# Editing a minibinder against a DUF4440 protein

The target is a DUF4440 domain-containing protein from Rhabditida.

Target sequence: MMNNEKSKTPSPQNHSPEQSLFKHIPMNSKVIENMNMSLFQDIKKRQMLFMKYFNAGDAQKAAEIYSPEGYFMPNLEKPLRGRTGIEEYFKRDMIDGAYKVTIITEEVNGSGDWAFERGSYYLSGKKTECGVYLQVWKKSCGEWFIYNDCFTVLKHNT

Starting binder sequence: MSKKAKRLIRTNRFRLIAQNFFPEDSTPEEVSVDEDTGIIILVGRDKDGEIVLTVKLTVTDDGATAEVRDADGNLKQTYKFDAFGNVTEIEEH

Here is the predicted structure of the unmutated complex.
């Protein structure tokens, strides 16, 4: 609903008790947070599937969490487009001894069929690595896929 | 922004992050909230209603700590976060 001014700011505004729930700043914040909570859960569900497949050593299924056109930007390496390149990247991690990934989703927001996610990852095993990422997710045919993925390595043993 | 609103935003950030610790088919249930200490106790239940996971979330101005315990009460992981929600430490037990 379009209102006329940017002065819809919440707190010291004098909210009348008869304003709609959408005009009460704390209530609008809770409604917005509930919508973001649902999107957070939807994205986290896909990350849980990714962790499941990666931790099972299934690089192909892990790569299928990415869009068929997924763009993967690994730290200090050439970007990869498509599931085949992404799968080979994960196979290399696994061969090098990264047996488990832990992903912590830290921030999710978006609109319609688009979302971004910021989070942290931890690879453990013979190979250890941790870092942070920014991912763009795209919903296609009722399901979320990683469309762009960029990460920065903060610490590693190899 | 009011002090109360800042506290709510900060607490809600870590409520979202706490979802990372629960299984996909489990919705975290807040069973205790202590606003004076910033401690929130969350539980995950199985389909039979039995607690399978407990998370003690302690939220401060400087970040948060999450202690994850299994059904027997054994501490499994401790996570630390900075004020921006970034993970700064993971400890396995």
């Amino acid at each position: 609903m379009m209102n006329n001014e940017k002065s819809k700011t919440p707190s010291p505004q004098n909210h009348s008790p008869e304003q709609s729930l959408f005009k009460h700043i704390p209530m609008n914040s809770k409604v917005i947070e509930n919508m973001n909570m649902s999107l957070f859960q939807d994205i986290k569900k896909r990350q849980m599937l990714f962790m499941k497949y990666f931790n099972a050593g299934d690089a192909q299924k892990a790569a299928e969490i990415y869009s068929p056109e997924g763009y993967f930007m690994p730290n200090l390496e050439k970007p990869l487009r498509g599931r085949t390149g992404i799968e080979e990247y994960f196979k290399r991690d696994m061969i090098d001894g990264a047996y488990k990934v832990t992903i912590i989703t830290e921030e999710v927001n978006g609109s319609g069929d688009w979302a971004f996610e910021r989070g942290s990852y931890y690879l453990s095993g013979k190979k250890t690595e941790c870092g942070v990422y920014l991912q763009v997710w795209k919903k296609s045919c009722g399901e979320w896929f990683i469309y762009n993925d960029c990460f920065t390595v903060l610490k590693h043993n190899t | 922004m009011s002090k109360k609103a800042k506290r709510l935003i900060r607490t809600n950030r870590f409520r979202l992050i706490a979802q990372n610790f629960f299984p996909e088919d489990s919705t975290p249930e807040e069973v205790s909230v202590d606003e004076d200490t910033g401690i929130i106790i969350l539980v995950g239940r199985d389909k039979d209603g039995e607690i399978v996971l407990t998370v003690k979330l302690t939220v401060t101005d400087d970040g948060a700590t999450a202690e994850v315990r299994d059904a027997d009460g054994n501490l499994k992981q401790t996570y630390k976060f900075d004020a921006f929600g970034n993970v700064t430490e993971i400890e396995e037990h």

All structures and binding effects described here are computed predictions, not laboratory measurements.

## Trial 1

Briefly, what do the binder edits F22->Y and Y79->R do to predicted binding?

They impair it severely, so the starting design remains the incumbent, the best so far. Its loop residue F22 grazes target M48, and Y79 on strand 5 rests against target I104. The variant cannot be placed reliably on the target. A charged arginine may suit that hydrophobic spot poorly, but either edit could be responsible.

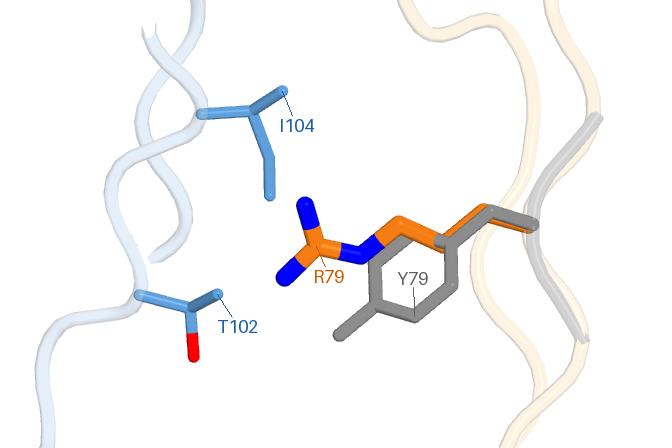
Y79->R near target T102 and I104, with the variant laid onto the earlier pose; the old side chain is gray, the new one orange and the target's residues blue. Each close-up shows one of several predicted models, with close polar atoms joined by dashes; the text counts only contacts that most of the models share.

## Trial 2

Say we engineer F21->Y and E24->Q into the binder. Is the prediction a gain, a loss or no real change?

A large loss, and neither edit is kept. F21 on helix 1 only brushes target I104, while loop residue E24 lies against target K45 and M48. The edits add a hydroxyl near a hydrophobic residue and remove a negative charge near a lysine. With no dependable pose for the variant, the cause stays open.

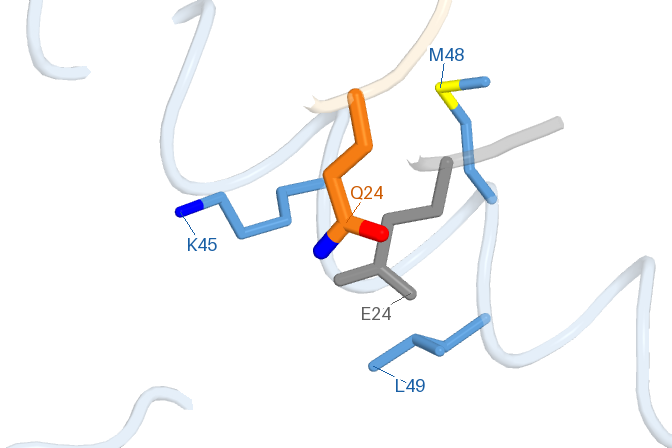
E24->Q beside target K45, M48 and L49.

## Trial 3

Which label fits the predicted effect of I17->T with E92->S: beneficial, detrimental or neutral?

Strongly detrimental, so the incumbent stays. I17 on helix 1 packs against target E106, and E92 on strand 6 just reaches target K100. The variant has no trustworthy pose. Both replacements are smaller, so lost packing or lost charge attraction could be the reason.

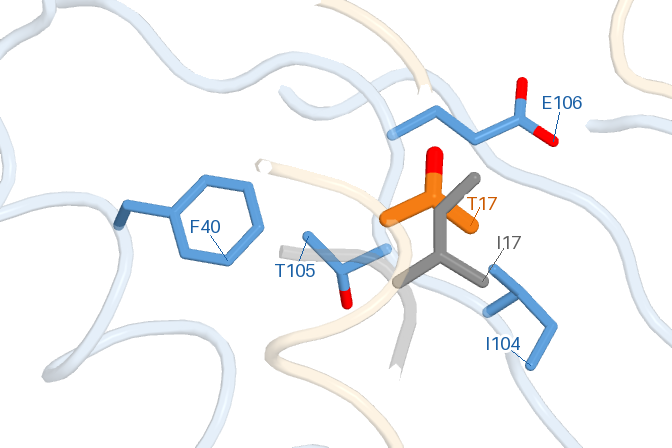
I17->T among target F40, I104, T105 and E106.

## Trial 4

Is the variant with N20->I and F22->K predicted to be a stronger binder?

No, it is predicted to be far weaker and is dropped. N20 on helix 1 nestles against target K44, I104 and T105, hydrogen bonding to K44 and the T105 backbone. Isoleucine's side chain cannot make those bonds, which may be why no convincing pose emerges. The new lysine, replacing a ring that grazes target M48, could also contribute.

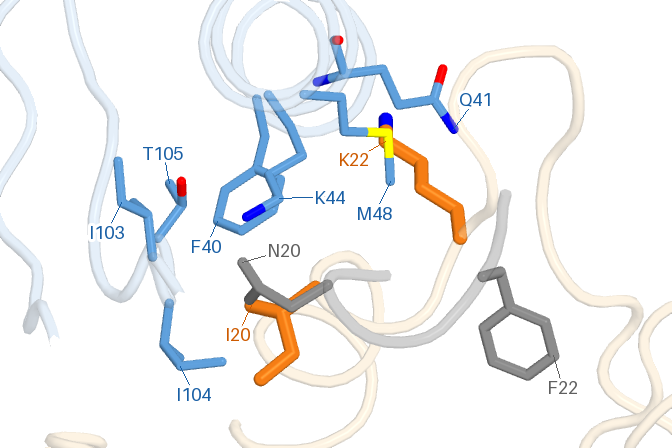
N20->I and F22->K, laid onto the earlier pose, near target K44, M48, I104 and T105.

## Trial 5

Is E24->A with L53->K an upgrade?

Yes, a predicted upgrade, and this variant becomes the incumbent. Binder E24 lies against target K45 and M48, whereas A24 meets K44 and K45. Position 53, on the binder's strand 3, makes no lasting target contact before or after. The pose shifts, costing binder Y79 its packing on target I104 and binder V87 its backbone hydrogen bond to target E106. A small alanine may let the loop settle against the target helix, though its effect cannot be separated from that of L53->K.

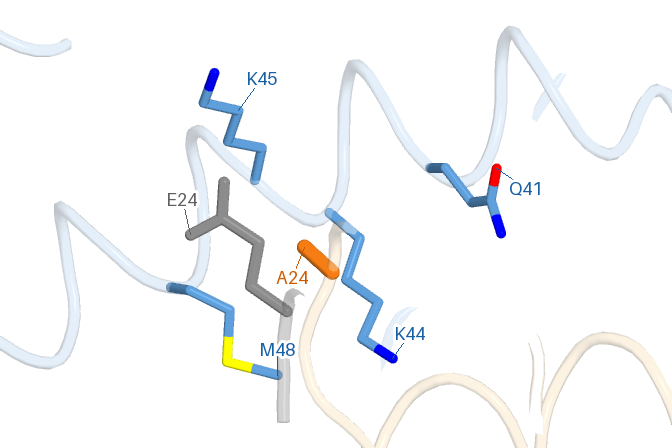
E24->A beside target Q41, K44, K45 and M48.

## Trial 6

In brief, how does E89->D affect predicted binding?

It improves it greatly, and D89 joins the incumbent. On strand 6, E89 has no stable target partner, but D89 hydrogen bonds to target Y122. The binder repositions, and its V87 gains packing against target S120 and Y121. Aspartate keeps the charge and is one methylene shorter, so the benefit probably comes from holding the carboxylate at a better distance from the tyrosine.

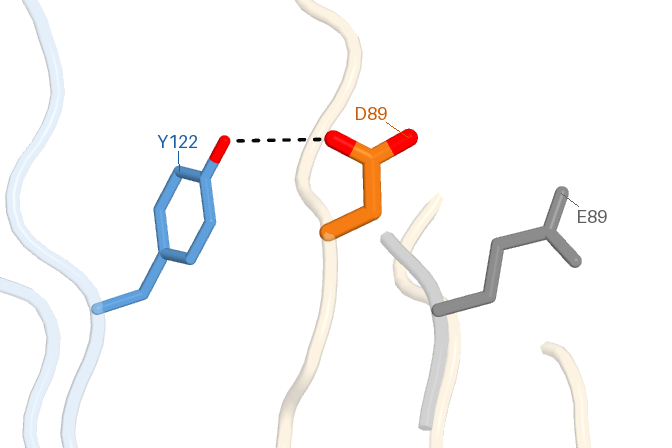
E89->D beside target Y122.

## Trial 7

Suppose we build in T88->L and D89->F. Should we expect a gain, a loss or no real change?

A large predicted loss, so both are discarded. On strand 6, L88 gives up threonine's light touch on target Y122 and C130, and F89 loses the hydrogen bond to Y122. In the altered pose, binder N86 leaves target S120 and binder V87 leaves target Y121, while contacts form with target E33 and Q41. Given trial 6, removing the aspartate is the likelier cause.

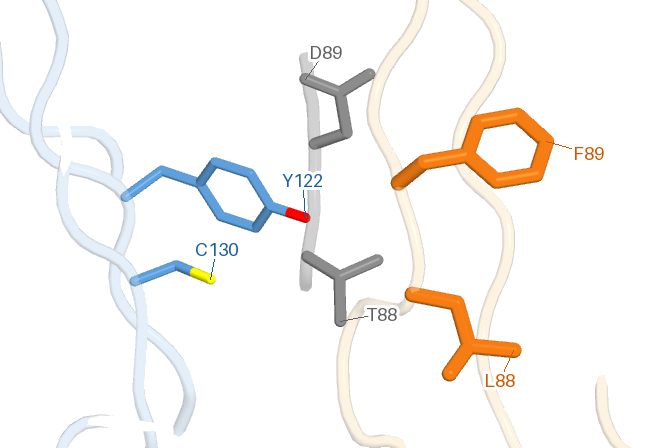
T88->L and D89->F near target Y122 and C130.

## Trial 8

Is F21->L with Y79->F best labelled beneficial, detrimental or neutral?

Detrimental, by a wide predicted margin, and the incumbent holds. Binder L21 brushes target I104, where F21 has no persistent contact, and position 79 trades a glancing contact with target T102 for one with I104. The pose moves, and binder A24 loses target K44. These small contact changes do not explain so large a drop.

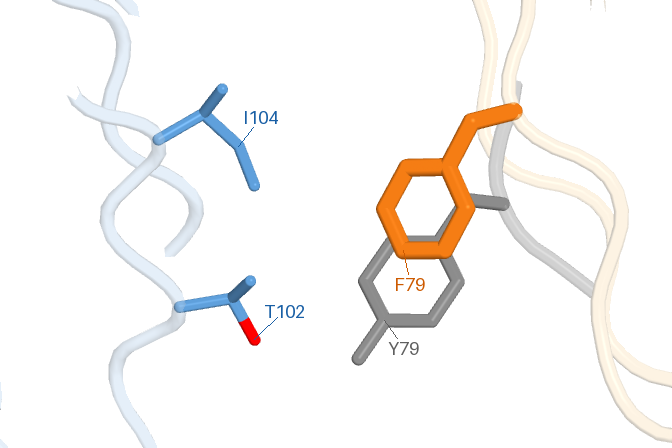
Y79->F near target T102 and I104.

## Trial 9

Do L8->K and N20->H make a stronger binder in the prediction?

No, the predicted binding is much weaker, and neither is kept. Position 8 on helix 1 stays clear of the target. Binder N20 packs against target I104 and T105 and bonds to the T105 backbone. In a shifted pose, H20 meets target M51 and I104 and bonds to the I103 backbone instead. The ring may fit this site less well than the compact amide, although K8 could also disturb the binder's fold.

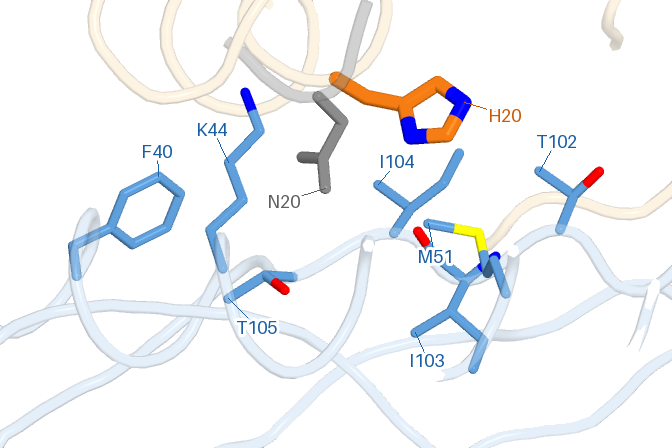
N20->H among target K44, M51, I103, I104 and T105.

## Trial 10

Is I9->K an upgrade?

No, more of a sidegrade: predicted binding is about the same, and the incumbent keeps I9. The pose shifts, but neither side chain at this helix 1 position engages the target consistently, which probably explains why a new charge is tolerated.

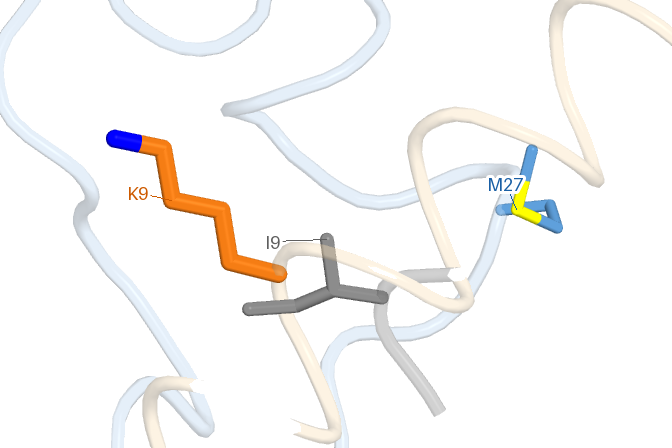
I9->K near target M27.

## Trial 11

Briefly, what happens to predicted binding with N12->H and A24->D?

It is badly impaired, and the pair is dropped. On helix 1, N12 touches target N28, whereas H12 meets target I32 and E33 and bonds to the I32 backbone. Binder D24 keeps target K45 and M48 but loses K44. The shifted binder gains hydrogen bonds to target R118, while its N86 leaves target S120 and V132. As in trial 5, alanine may fit position 24 better than an acid despite the nearby lysines, but neither trial isolates it.

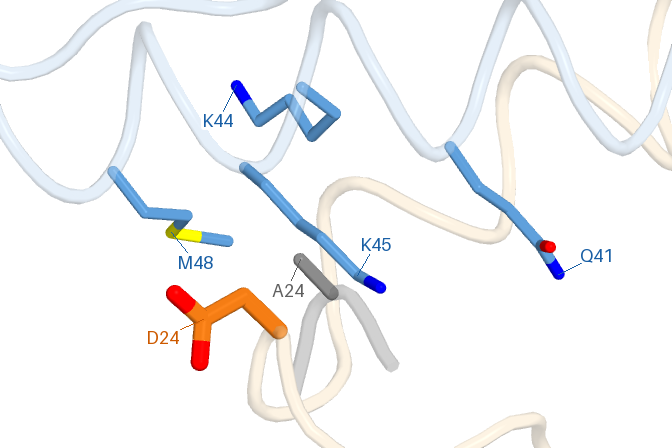
A24->D beside target Q41, K44, K45 and M48.

## Trial 12

Say we introduce N20->I and V87->Y. Gain, loss or no real change?

A large predicted loss, leaving the incumbent in place. Its loop residue V87 sits against target I104, S120, Y121 and Y122, with a backbone hydrogen bond to S120. Tyrosine may crowd that site, while isoleucine cannot reproduce binder N20's bond to target T105. No reliable pose is available to distinguish these explanations.

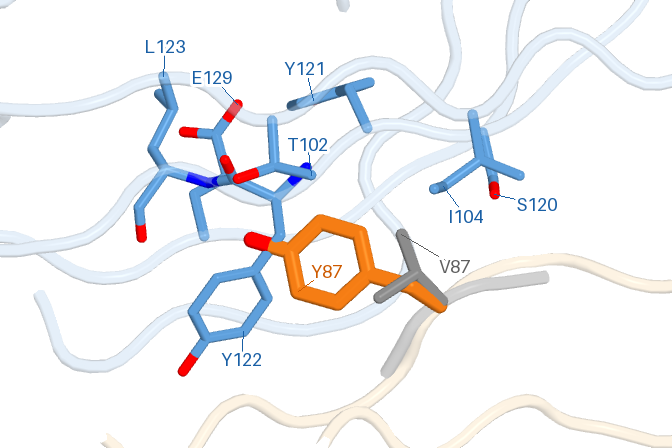
V87->Y, laid onto the earlier pose, near target I104, S120, Y121 and Y122.

## Trial 13

Which label would you choose for Y79->D: beneficial, detrimental or neutral?

Sharply detrimental in the prediction, so Y79 stays. The tyrosine only skims target T102, and aspartate has no steady partner. Yet the binder moves: its V87 loses both packing and hydrogen bond with target S120, and its N86 loses target V132, while new bonds form to target Q41. Tyrosine may therefore matter indirectly, by supporting the binder's sheet, or a charge may be unwelcome here.

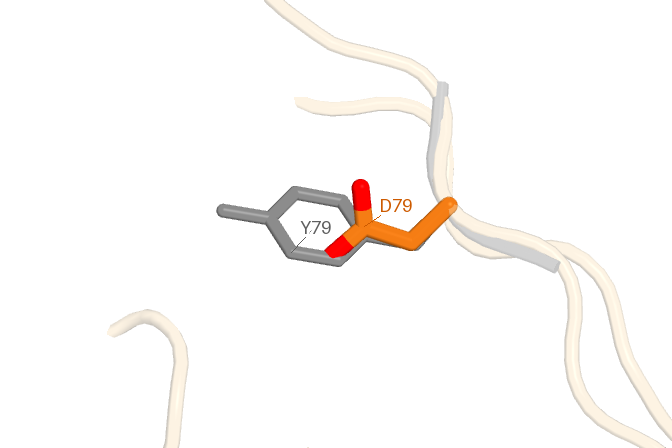
Y79->D, with the old binder laid onto the new pose and no target residue close enough to draw.

## Trial 14

Is the variant carrying R13->Q and V87->F expected to bind more strongly?

No, it is expected to bind far more weakly and is set aside. Position 13 on helix 1 has no regular target contact in either form. F87 retains valine's partners and adds target T102 and a backbone bond to target E106. However, the pose changes, and binder A24, N86 and I90 lose target K44, S120 and T102, respectively. The larger ring plausibly displaces its neighbours, though R13->Q may share the blame.

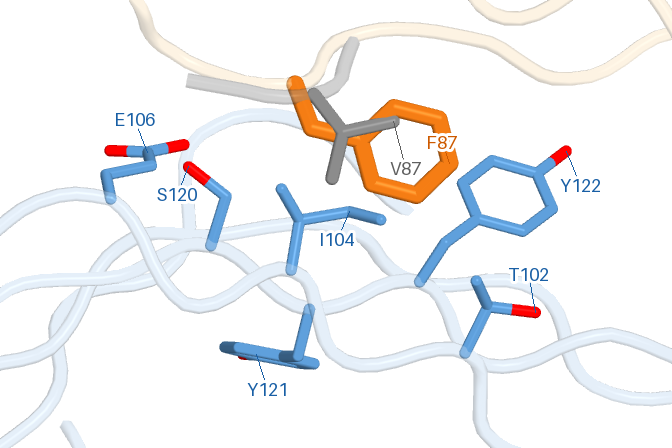
V87->F near target T102, I104, E106, S120 and Y122, with the old binder laid onto the new pose.

## Trial 15

Is N20->M with D89->I an upgrade?

No, a steep predicted downgrade, and the incumbent is unchanged. Binder N20 bonds to the backbone of target T105, and binder D89 to target Y122. The variant finds no credible pose, probably because hydrophobic side chains cannot replace these polar links. How much each edit costs is unknown.

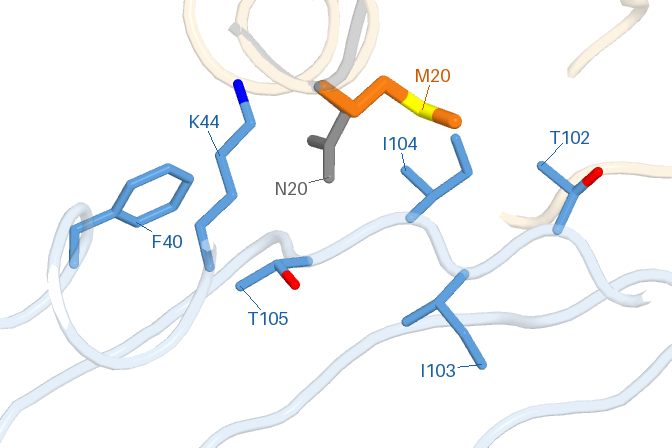
N20->M, laid onto the earlier pose, near target F40, K44, I104 and T105.

## Trial 16

In short, what do N12->D and T88->I do to predicted binding?

They improve it, and both enter the incumbent. D12 keeps asparagine's contact with target N28. Where T88 merely grazes target Y122 and C130, I88 packs against C130. The pose adjusts, and binder L16 loses target M37. Isoleucine is more hydrophobic than threonine but shares its branching next to the backbone, which suits a strand and which the leucine of trial 7 lacks. That may explain the gain, but D12 could contribute too.

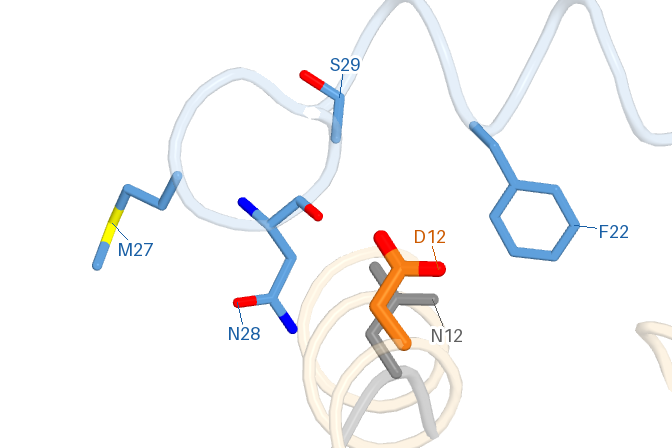
N12->D near target F22, M27, N28 and S29.

## Trial 17

Suppose we engineer in D12->R and E92->R. Is that a gain, a loss or no real change?

A large computed loss, so neither is carried forward. Binder position 12 moves from target N28 to E33. The incumbent's E92 forms a salt bridge with target K100, whereas R92 only brushes target T102. In the new pose, binder N86 and V87 also lose contacts with the target's strands. Repulsion from K100 is a reasonable explanation, although two charges are reversed at once.

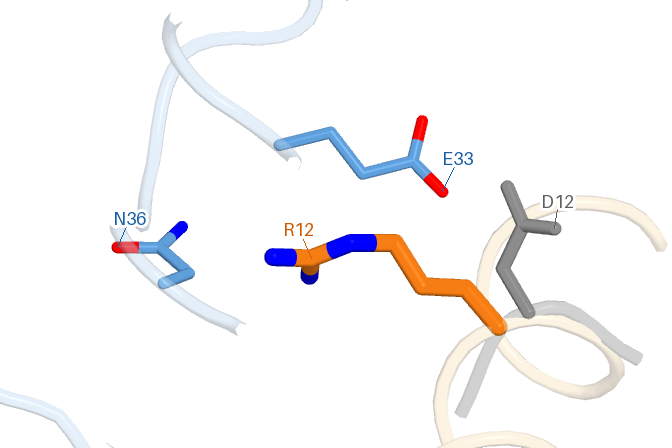
D12->R near target E33 and N36, with the old binder laid onto the new pose.

## Trial 18

Which label suits R15->I with E92->Y: beneficial, detrimental or neutral?

Heavily detrimental to predicted binding, and the incumbent stands. On helix 1, I15 reaches target M27, where R15 has no settled contact. Y92 lies against target K100 and S124 and hydrogen bonds to S124, but the salt bridge is gone. Binder A24 also loses target M48 as the pose shifts. The charge pair may be worth more than the added contacts, though R15->I could carry its own cost.

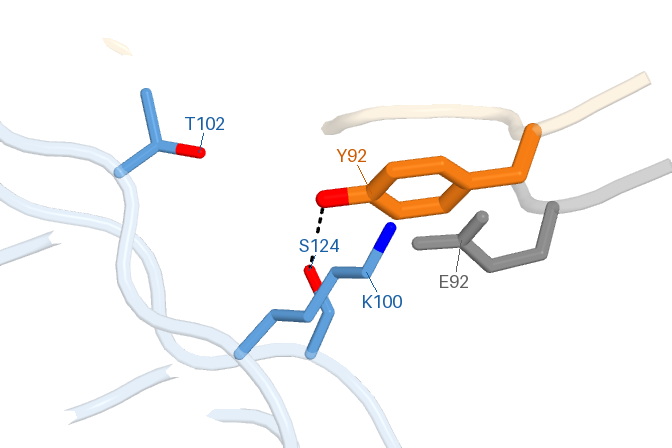
E92->Y beside target K100, T102 and S124.

## What the target wants

The best design carries N12->D, E24->A, L53->K, T88->I and E89->D. It is predicted to bind far better than the start, with a confidently modelled interface.

Final binder sequence: MSKKAKRLIRTDRFRLIAQNFFPADSTPEEVSVDEDTGIIILVGRDKDGEIVKTVKLTVTDDGATAEVRDADGNLKQTYKFDAFGNVIDIEEH

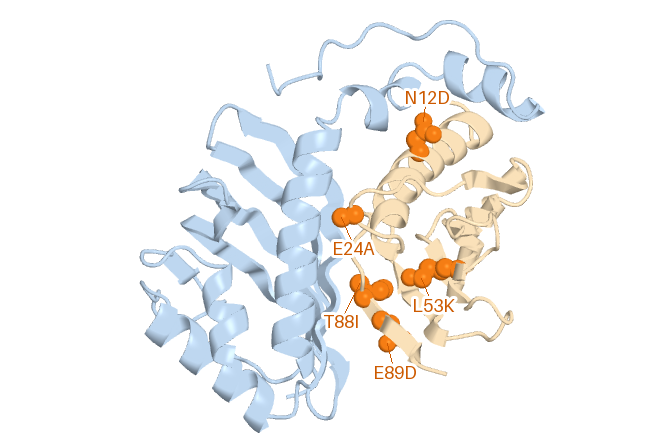
The final complex, with the target pale blue, the binder pale orange and side chains that differ from the start as orange spheres.

The predictions favor a binder whose strand 6 and preceding loop fit closely against the target's strands. The clearest preference is for aspartate at binder position 89, hydrogen bonding to target Y122. Paired edits suggest a compact valine at 87 against target I104 and S120 to Y122, isoleucine at 88 against target C130, and glutamate at 92 opposite target K100. Binder F81, N86 and I90 complete this surface but are untested.

On helix 1 and the following loop, the favored designs keep asparagine at 20, bonding to target K44 and the T105 backbone, and a small alanine at 24 against target K44, K45 and M48. Binder D12, L16 and I17 rest on target N28, F40 and E106, respectively. Binder Y79 is worth retaining despite its slight direct contact.

The predictions disfavor aspartate at binder position 79 and, on the evidence of paired edits, aromatic rings at 87, hydrophobic residues at 20 or 89, and loss of the acid at 92. Added contacts alone are a poor guide, since several variants gain them while losing others and fare much worse.